The target is a cupin from the Terrabacteria group, a protein of a family known for its small beta-barrel fold. The binding site centres on an acidic, mostly loop-like stretch, together with neighbouring loops and the end of the chain.

Target sequence: MYVIGWISQVSTGRCSMGPPVADRPFVITPKAAPTEDYSEDGTGAVVKHDLIARQVAPPNFAMRLFDIAPGEHTPYHQHPWEHEVFIVEGSGELRTIDTPQPFSTGEAVYVPPNTMHQFRNTGRNRLKFICVIPNSGDC

The binder is a nanobody, which starts as: DVQLQASGGGSVQAGGSLRLSCVASQNISRFYSVGWYRQVPGSQRERVALITPEETKYAGSVEGRFTISRDNAKNSIYLQMNNLKPEDSAVYYCRALSDHVYWGQGTQVTVSS

Structure prediction before any mutation:
């Protein structure tokens, strides 16, 4: 449920954000947050929930929850911002240009800026992780 | 917000050609993948063509007849459709993936026998 509207604009290398959420704290569930089919092929295999992200206009960071079907993955790409990730449920691997690194529930994953990466669900169940990025990556 | 504007649809006889265009309101070099999808009323949306960082893919039914391309300088994604068949009739949608997912509004393609 939206509480505030959006204003789109471009300035000095930063993406546009809507107005800040009014200054009161709140609790939100993934179901109530904006949700996108983030699969590369539009099959619904990768679901992204924008928990505290551009619709909230937080001052520094965007927090997203990814929910990935077995055998599926995020794009293999790089960008000038980092990822800070916590694995909520399931297991998988972080693919890079080097040997893939396995991860599982309760582990943290760091991806530096400008590093090729892909999160893969190599398990039999859904893979769920929280991913935090700077606002510059949530455009 | 990014907006995608699809155009180039229309009516054509079987065996003809059409070129669909999808113009983005922002620089498309940031899109990790771009694609074209189609939908006939009452059916699920079907992937037609997709460019990802690692590959370009086509639905089996259009392979050899359709070509997807992107032109970053023109902020555009194209679908060249040759040797069109009546079963290609549908609304065609472009889709782009970056930090978020964006869909165009669709353009109607109608192929008559």
């Amino acid at each position: 449920m939206y509480v505030i509207g959006w204003i789109s604009q471009v300035s000095t290398g930063r993406c546009s954000m809507g107005p800040p959420v009014a200054d009161r704290p709140f609790v939100i569930t993934p179901k109530a947050a904006p949700t996108e089919d983030y699969s590369e092929d539009g099959t619904g295999a990768v679901v992204k929930h924008d928990l505290i992200a551009r619709q909230v206009a937080p001052p520094n960071f965007a927090m997203r929850l990814f929910d990935i079907a077995p055998g599926e993955h995020t794009p293999y790409h790089q960008h000038p911002w980092e990822h800070e990730v916590f694995i909520v449920e399931g297991s998988g691997e972080l693919r890079t240009i080097d040997t893939p690194q396995p991860f599982s529930t309760g582990e943290a994953v760091y991806v530096p800026p400008n590093t090729m990466h892909q999160f893969r669900n190599t398990g039999r169940n859904r893979l769920k992780f929280i991913c935090v990025i700077p606002n510059s990556g949530d455009c | 917000d990014v907006q995608l504007q699809a155009s180039g649809g229309g009516s054509v006889q079987a065996g003809g050609s059409l070129r669909l265009s999808c113009v983005a309101s922002q620089n498309i070099s940031r899109f990790y993948s771009v694609g074209w999808y189609r939908q006939v009323p009452g059916s699920q949306r079907e992937r037609v063509a997709l460019i990802t960082p690692e590959e370009t893919k086509y639905a089996g039914s259009v392979e050899g007849r359709f070509t997807i391309s992107r032109d970053n300088a023109k902020n555009s994604i194209y679908l060249q459709m040759n040797n069109l068949k009546p079963e290609d009739s549908a609304v065609y949608y472009c889709r782009a993936l970056s930090d978020h997912v964006y869909w165009g509004q669709g353009t109607q393609v109608t192929v008559s026998s």

Residues are numbered sequentially along each chain, not by an antibody scheme. Every structure here, and every gain, loss or tie, is a computed estimate rather than a measurement.

At the start, the binder's CDR3 lies along target E36 to E40 and reaches target D138 and C139, while its CDR2 and framework meet target E40 and D41. Each trial makes replacements in the parent sequence, the best design so far, and is compared with it.

The first trial combines T52N, P53V and D99P. In CDR2, T52 rests against target E40, and P53 grazes target E40 and Y76. In CDR3, D99 contacts target K48, D138 and C139. Before these go on the order sheet, do they hurt predicted binding?

No, they help, and all three enter the parent sequence. N52 hydrogen-bonds to target E40, which also gains a salt bridge from binder K57, and V53 lies against target Y76 and M116. P99 keeps the backbone hydrogen bond to target K48 and adds one to target Y38. Giving E40 polar partners and removing a negative charge beside D138 both plausibly suit this acidic site, but their effects cannot be separated.

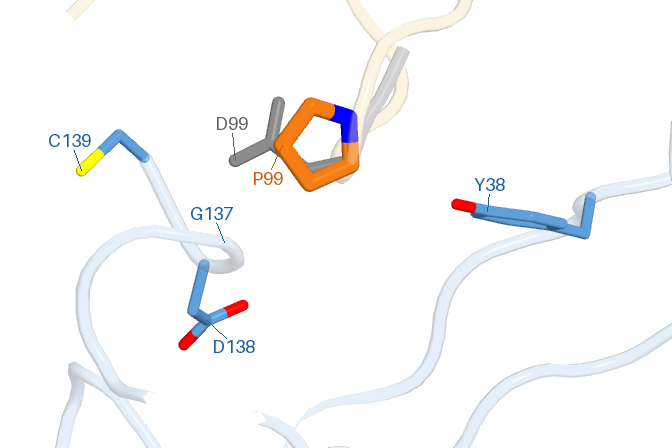
D99P is shown with target Y38, G137, D138 and C139, with the old side chain in gray, the new one in orange and target residues in blue. Throughout, dashed lines are the polar contacts of just the one model drawn; only those that persist from model to model count as bonds in the text.

Is binding predicted to be gained or reduced with L50E, V53I and V101S? Binder L50 leans on target E40, V53 on target Y76 and M116, and V101, in CDR3, on target E36 and Y38.

Reduced, so the parent sequence stays. E50 puts a negative charge near target E40, and I53 only brushes its neighbours. S101 hydrogen-bonds to the backbone of target D37 but gives up valine's packing. Charge repulsion and lost nonpolar contact are both possible causes.

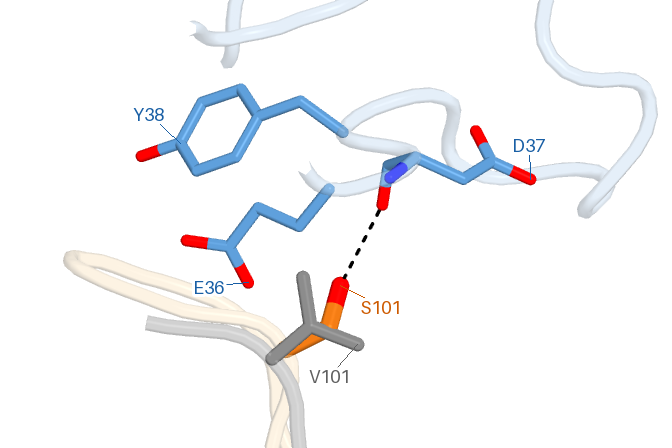
V101S is shown beside target E36, D37 and Y38.

Binder S33, in CDR1, has no lasting contact with the target. Does S33L disrupt the modelled association?

No, association is promoted, and S33L is carried forward. L33 packs against target E40. Elsewhere, binder R47 gains a salt bridge to target D41, and binder R95 a hydrogen bond to the backbone of E40. The longer, nonpolar leucine probably fills space beside the glutamate's carbon chain that serine cannot reach.

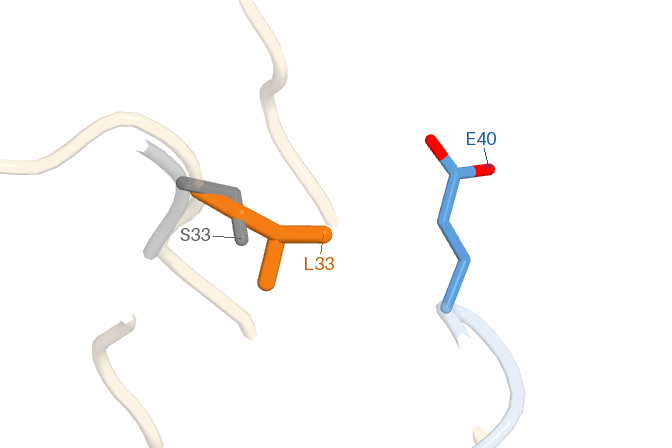
S33L is shown with target E40.

In CDR3, L97 rests on target Y38, P99 on target C139, and V101 on target E36 and Y38. Do L97V, P99L and V101S leave predicted binding intact?

No, they impair it and are dropped. V97 still meets target Y38, L99 lies against target W81 and G137, and S101 again trades packing for a hydrogen bond to target D37. V101S is common to this setback and the earlier one, which casts suspicion on it without isolating it.

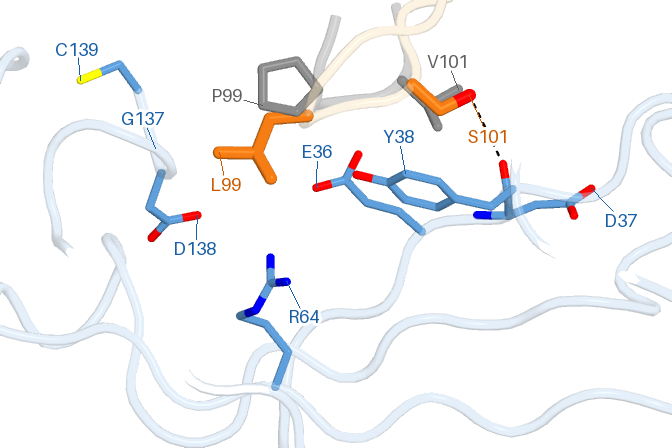
P99L and V101S appear with target residues including E36, Y38, G137 and C139.

Binder Y32, in CDR1, touches target H77, and K57, in CDR2, pairs with target E40. Binder R95, in CDR3, hydrogen-bonds to the backbone of target D37, S39 and E40. Before Y32T, K57Q and R95G are ordered, should we expect them to hurt binding?

Yes, predicted binding suffers greatly, and the set is discarded. The variant has no reliable placement on the target, so no new contacts can be described. Removing two positive charges that face the acidic loop is a likely cause, though the blame cannot be divided here.

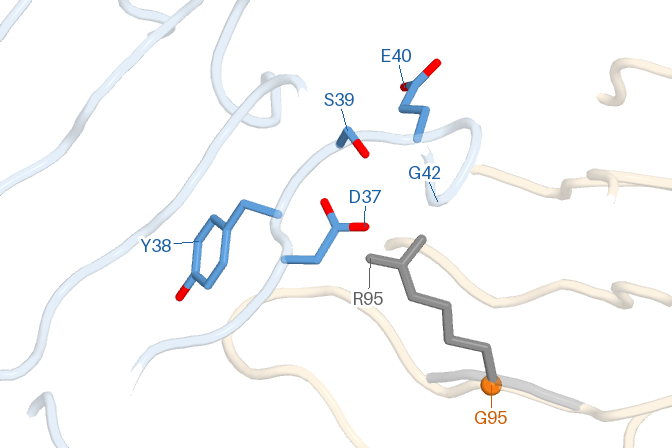
R95G is laid onto the parent's pose, with target D37, Y38, S39, E40 and G42.

Is modelled binding gained or reduced with L33S, N52P and E54D? Binder L33 and N52 both contact target E40, while E54, in CDR2, lies against target Y76 and forms a salt bridge with the target's own R95.

Sharply reduced, and none is kept. S33 and P52 make no steady contact, and the shorter D54 hardly reaches its partners. Binder R47 switches its salt bridge from target D41 to E40. Undoing the helpful leucine probably contributes, and proline cannot donate the hydrogen bond that asparagine supplies.

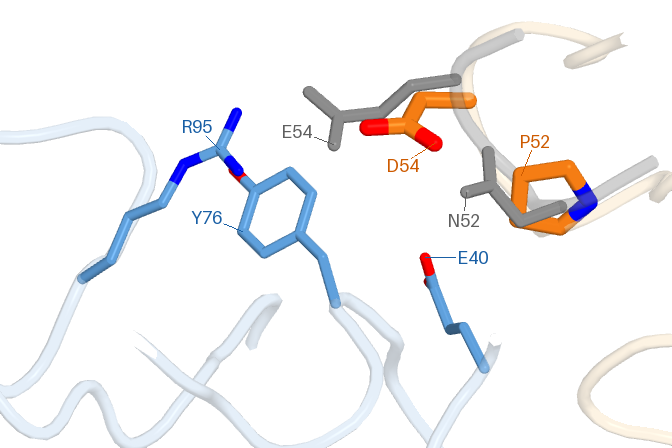
E54D and N52P are shown with target E40, Y76 and R95.

Binder H100, in CDR3, hydrogen-bonds to target E36, K48 and D138 and presses against target R54. Does H100Q disrupt the predicted association?

Yes, association is weakened, so histidine stays. Q100 keeps a hydrogen bond to target D138 and touches target C139, but loses the other partners. The flat, rigid ring seems to bridge this cluster of charged residues better than a flexible amide does.

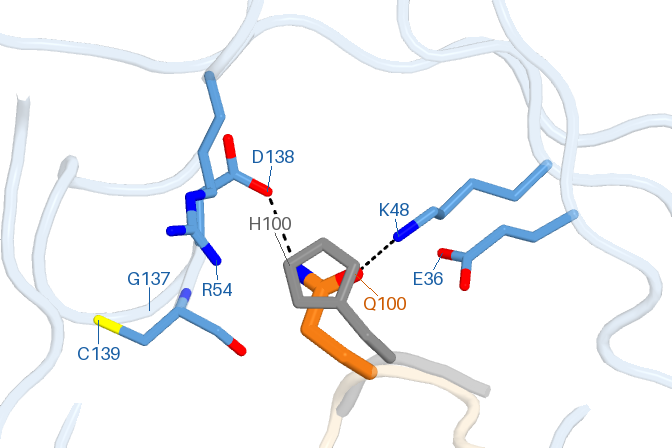
H100Q is shown among target E36, K48, R54, G137, D138 and C139.

Binder L50, in CDR2, sits against target E40. Does L50P leave computed binding intact?

No, it impairs it severely, and leucine is retained. P50 makes no stable contact, binder R95 loses its bond to the backbone of target E40, and binder V101 comes away from target Y38. Proline lacks a backbone NH and restricts the chain's shape, so it may distort the surrounding surface as well as remove a contact.

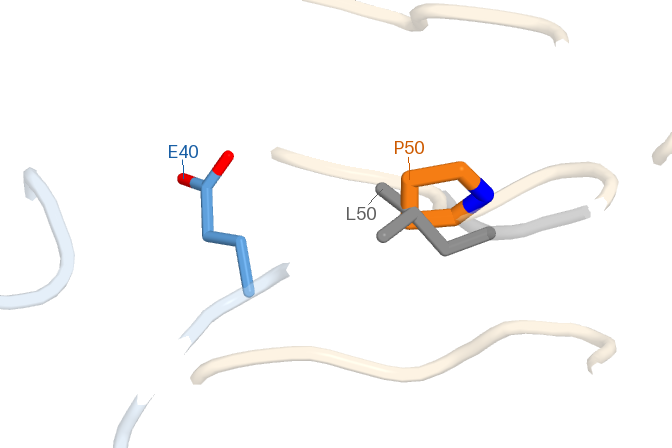
L50P is shown with target E40.

Binder K57 forms a salt bridge with target E40. Before K57S goes on the order sheet, does it hurt predicted binding?

Yes, binding is predicted to suffer badly, and lysine stays. No dependable bound arrangement emerges. Serine is short and uncharged, so this single replacement suggests that a positive group reaching E40 is a major support of the interface.

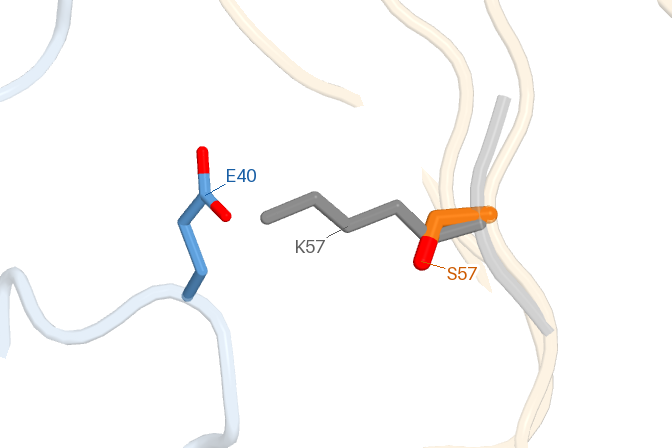
K57S is laid onto the parent's pose beside target E40.

Is predicted binding gained or reduced with S98G? Binder S98, in CDR3, only skims target C139.

Gained, and S98G joins the parent sequence. The backbone of G98 hydrogen-bonds to target Y38, and neighbouring binder P99 now rests on target W81. Glycine allows backbone angles that other residues disfavor, which may let the loop settle more closely against the target.

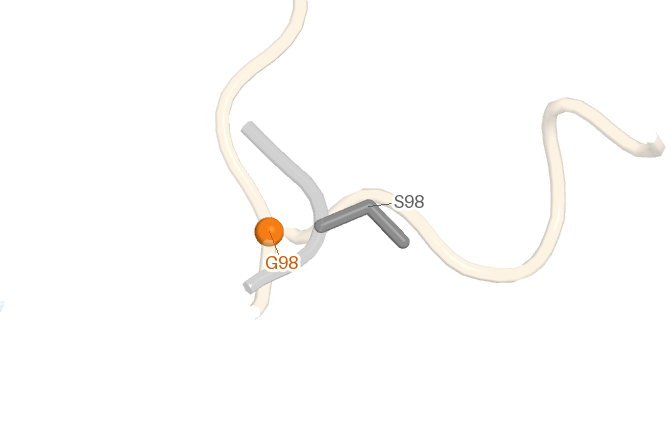
S98G is shown with no target residue near enough to be drawn.

Binder R95 holds the backbone of target D37, S39 and E40. Does R95Q disrupt the modelled association?

Yes, severely, and it is not kept. The variant cannot be placed with confidence. Glutamine can donate hydrogen bonds, but it is shorter than arginine and neutral, and probably cannot span the same backbone oxygens.

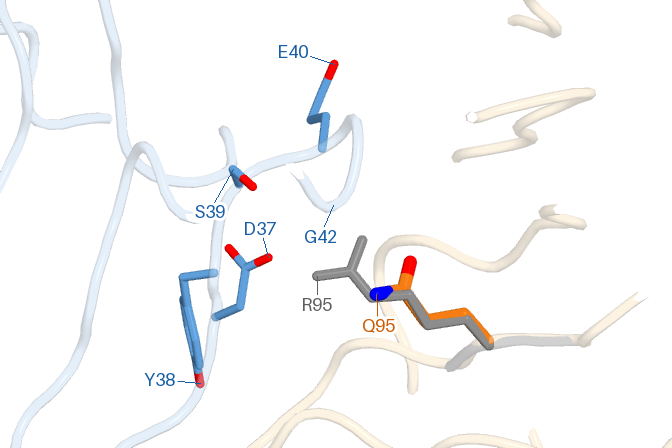
R95Q is laid onto the parent's pose, with target D37 to E40 and G42.

Do R95Y, V101T and Y102F leave predicted binding intact? Binder R95 bonds to the acidic loop's backbone, V101 lies against target E36 and Y38, and Y102, also in CDR3, grazes target R54.

No, they impair it greatly, and the parent sequence stands. There is no trustworthy pose to inspect. Given the previous trial, losing arginine could be enough, since tyrosine offers bulk without positive charge, but the other replacements may contribute.

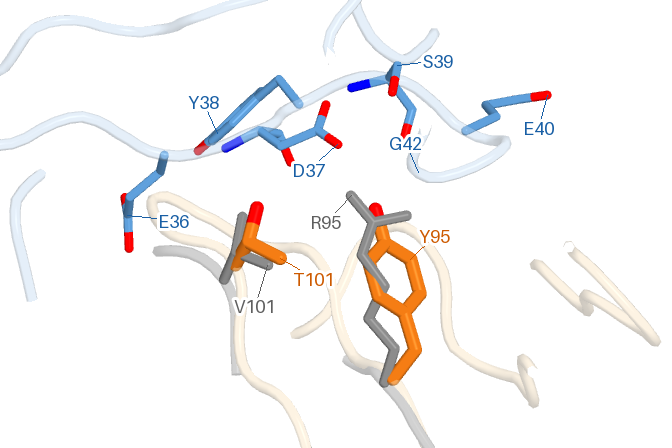
R95Y and V101T are laid onto the parent's pose, with target E36 to E40 and G42.

R95I puts a branched, nonpolar side chain where the binder's arginine meets target D37, S39 and E40. Before it is ordered, is it expected to hurt binding?

Yes, predicted binding suffers heavily, and arginine remains. Again no convincing complex is found. Isoleucine's side chain cannot donate hydrogen bonds, so it would presumably leave the target's backbone oxygens without a partner.

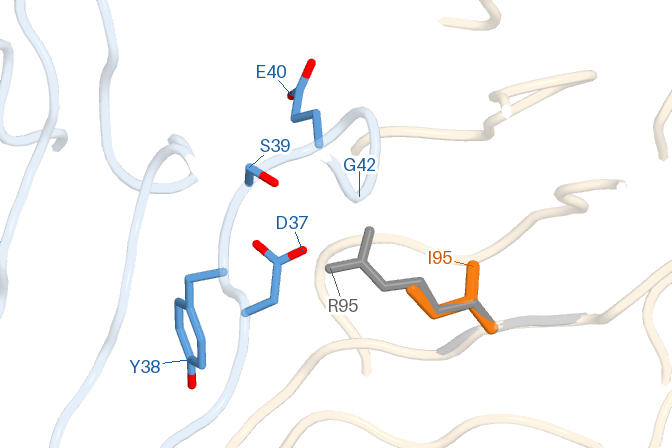
R95I is laid onto the parent's pose near target D37 to E40 and G42.

Binder L33 packs against target E40. Is computed binding gained or reduced with L33N?

Reduced, so leucine stays. N33 makes only glancing contact with target E40 and P75. Although asparagine hydrogen-bonds to E40 from binder position 52, it does not do so from here. With serine also inferior, position 33 appears to favor nonpolar packing.

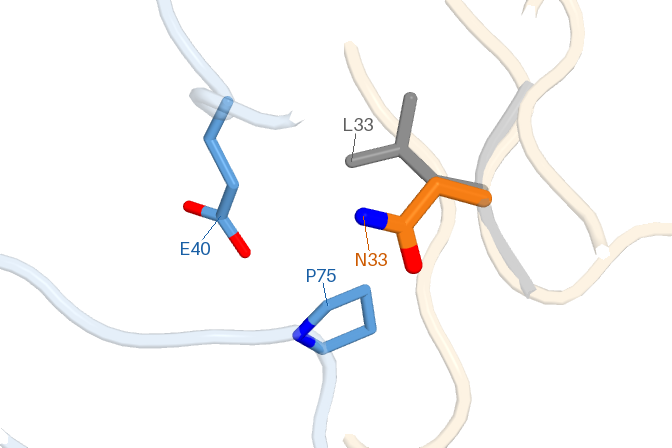
L33N is shown with target E40 and P75.

Binder P99 rests on target W81 and makes backbone hydrogen bonds to target Y38 and K48. Does P99N disrupt the predicted association?

No, association is essentially unaffected, and the parent sequence keeps proline. N99 preserves those contacts and adds hydrogen bonds to the backbone of target G137 and C139. The extra bonds bring no evident gain, perhaps because they are offset by lost rigidity or the cost of stripping water from the amide.

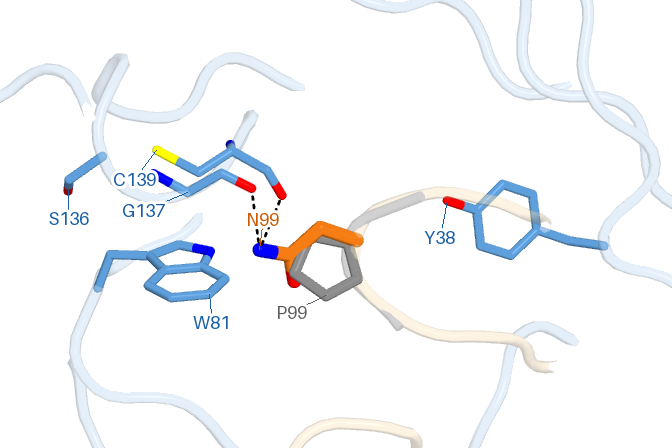
P99N is shown with target Y38, W81, S136, G137 and C139.

R95K changes the binder side chain that bonds to target D37, S39 and E40 from one basic residue to another. Does it leave modelled binding intact?

No, it impairs it and is not kept, though the loss is smaller than with the other replacements here. K95 bonds only to the backbone of target S39, and binder P99 loses its bond to target Y38. Positive charge seems to do part of the job, while arginine's broad guanidinium group reaches more of the loop.

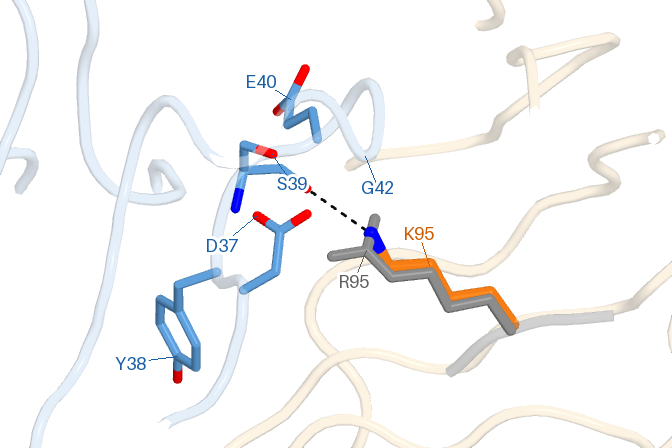
R95K is shown with target D37 to E40 and G42.

In CDR1, R30 hydrogen-bonds to the backbone of target C139, and Y32 lies on target P75 and H77. Binder Y102 lightly touches target R54. Before R30M, Y32R and Y102F go on the order sheet, do they hurt predicted binding?

Yes, by a wide margin, and they are dropped. M30 has no steady contact. R32 keeps target H77 and bonds to the backbone of target Q78 but leaves P75, while F102 still only grazes R54. Binder L50 also comes off target E40. The CDR1 changes look the likelier cause, although none is tested alone.

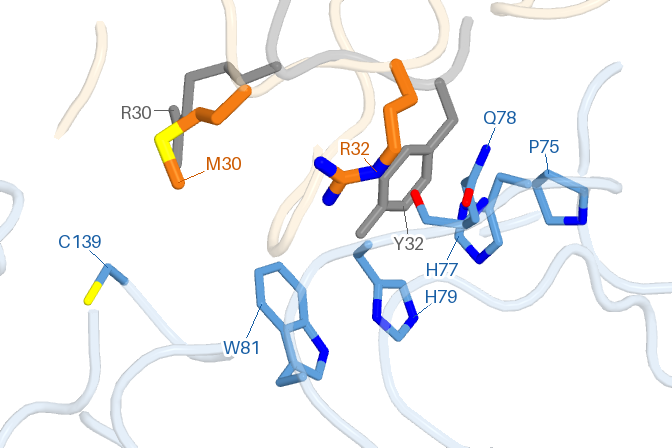
Y32R and R30M are shown with target P75, H77, Q78, H79, W81 and C139.

The best design carries S33L, T52N, P53V, S98G and D99P. It is predicted to bind far better than the starting design, and its interface is modelled with confidence.

Final sequence: DVQLQASGGGSVQAGGSLRLSCVASQNISRFYLVGWYRQVPGSQRERVALINVEETKYAGSVEGRFTISRDNAKNSIYLQMNNLKPEDSAVYYCRALGPHVYWGQGTQVTVSS

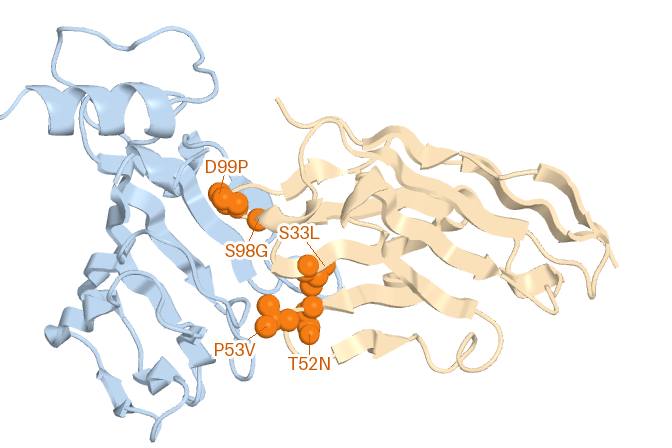
The whole final complex is shown with the target in pale blue, the binder in pale orange and the side chains that differ from the start as orange spheres.

The predictions favor a binder that grips the target's acidic loop by both backbone and side chains. Binder position 95 needs arginine to span the backbone of target D37, S39 and E40, and even lysine falls short. Target E40 is best surrounded by mixed chemistry from the binder: a positive K57, nonpolar L33 and L50, and a hydrogen-bonding N52, although that asparagine is never tested alone. Framework Y37 and R47 cover target D41.

In CDR3, the predictions favor glycine at 98, proline or asparagine at 99, and histidine at 100 to link target E36, R54 and D138. Keeping binder V101, R30, Y32 and E54 looks prudent, on the weaker evidence of combined replacements. The things to avoid are losing the positive charge at 57 or 95, proline at 50, small polar residues at 33 and, more tentatively, acidic side chains beside target E40 or D138.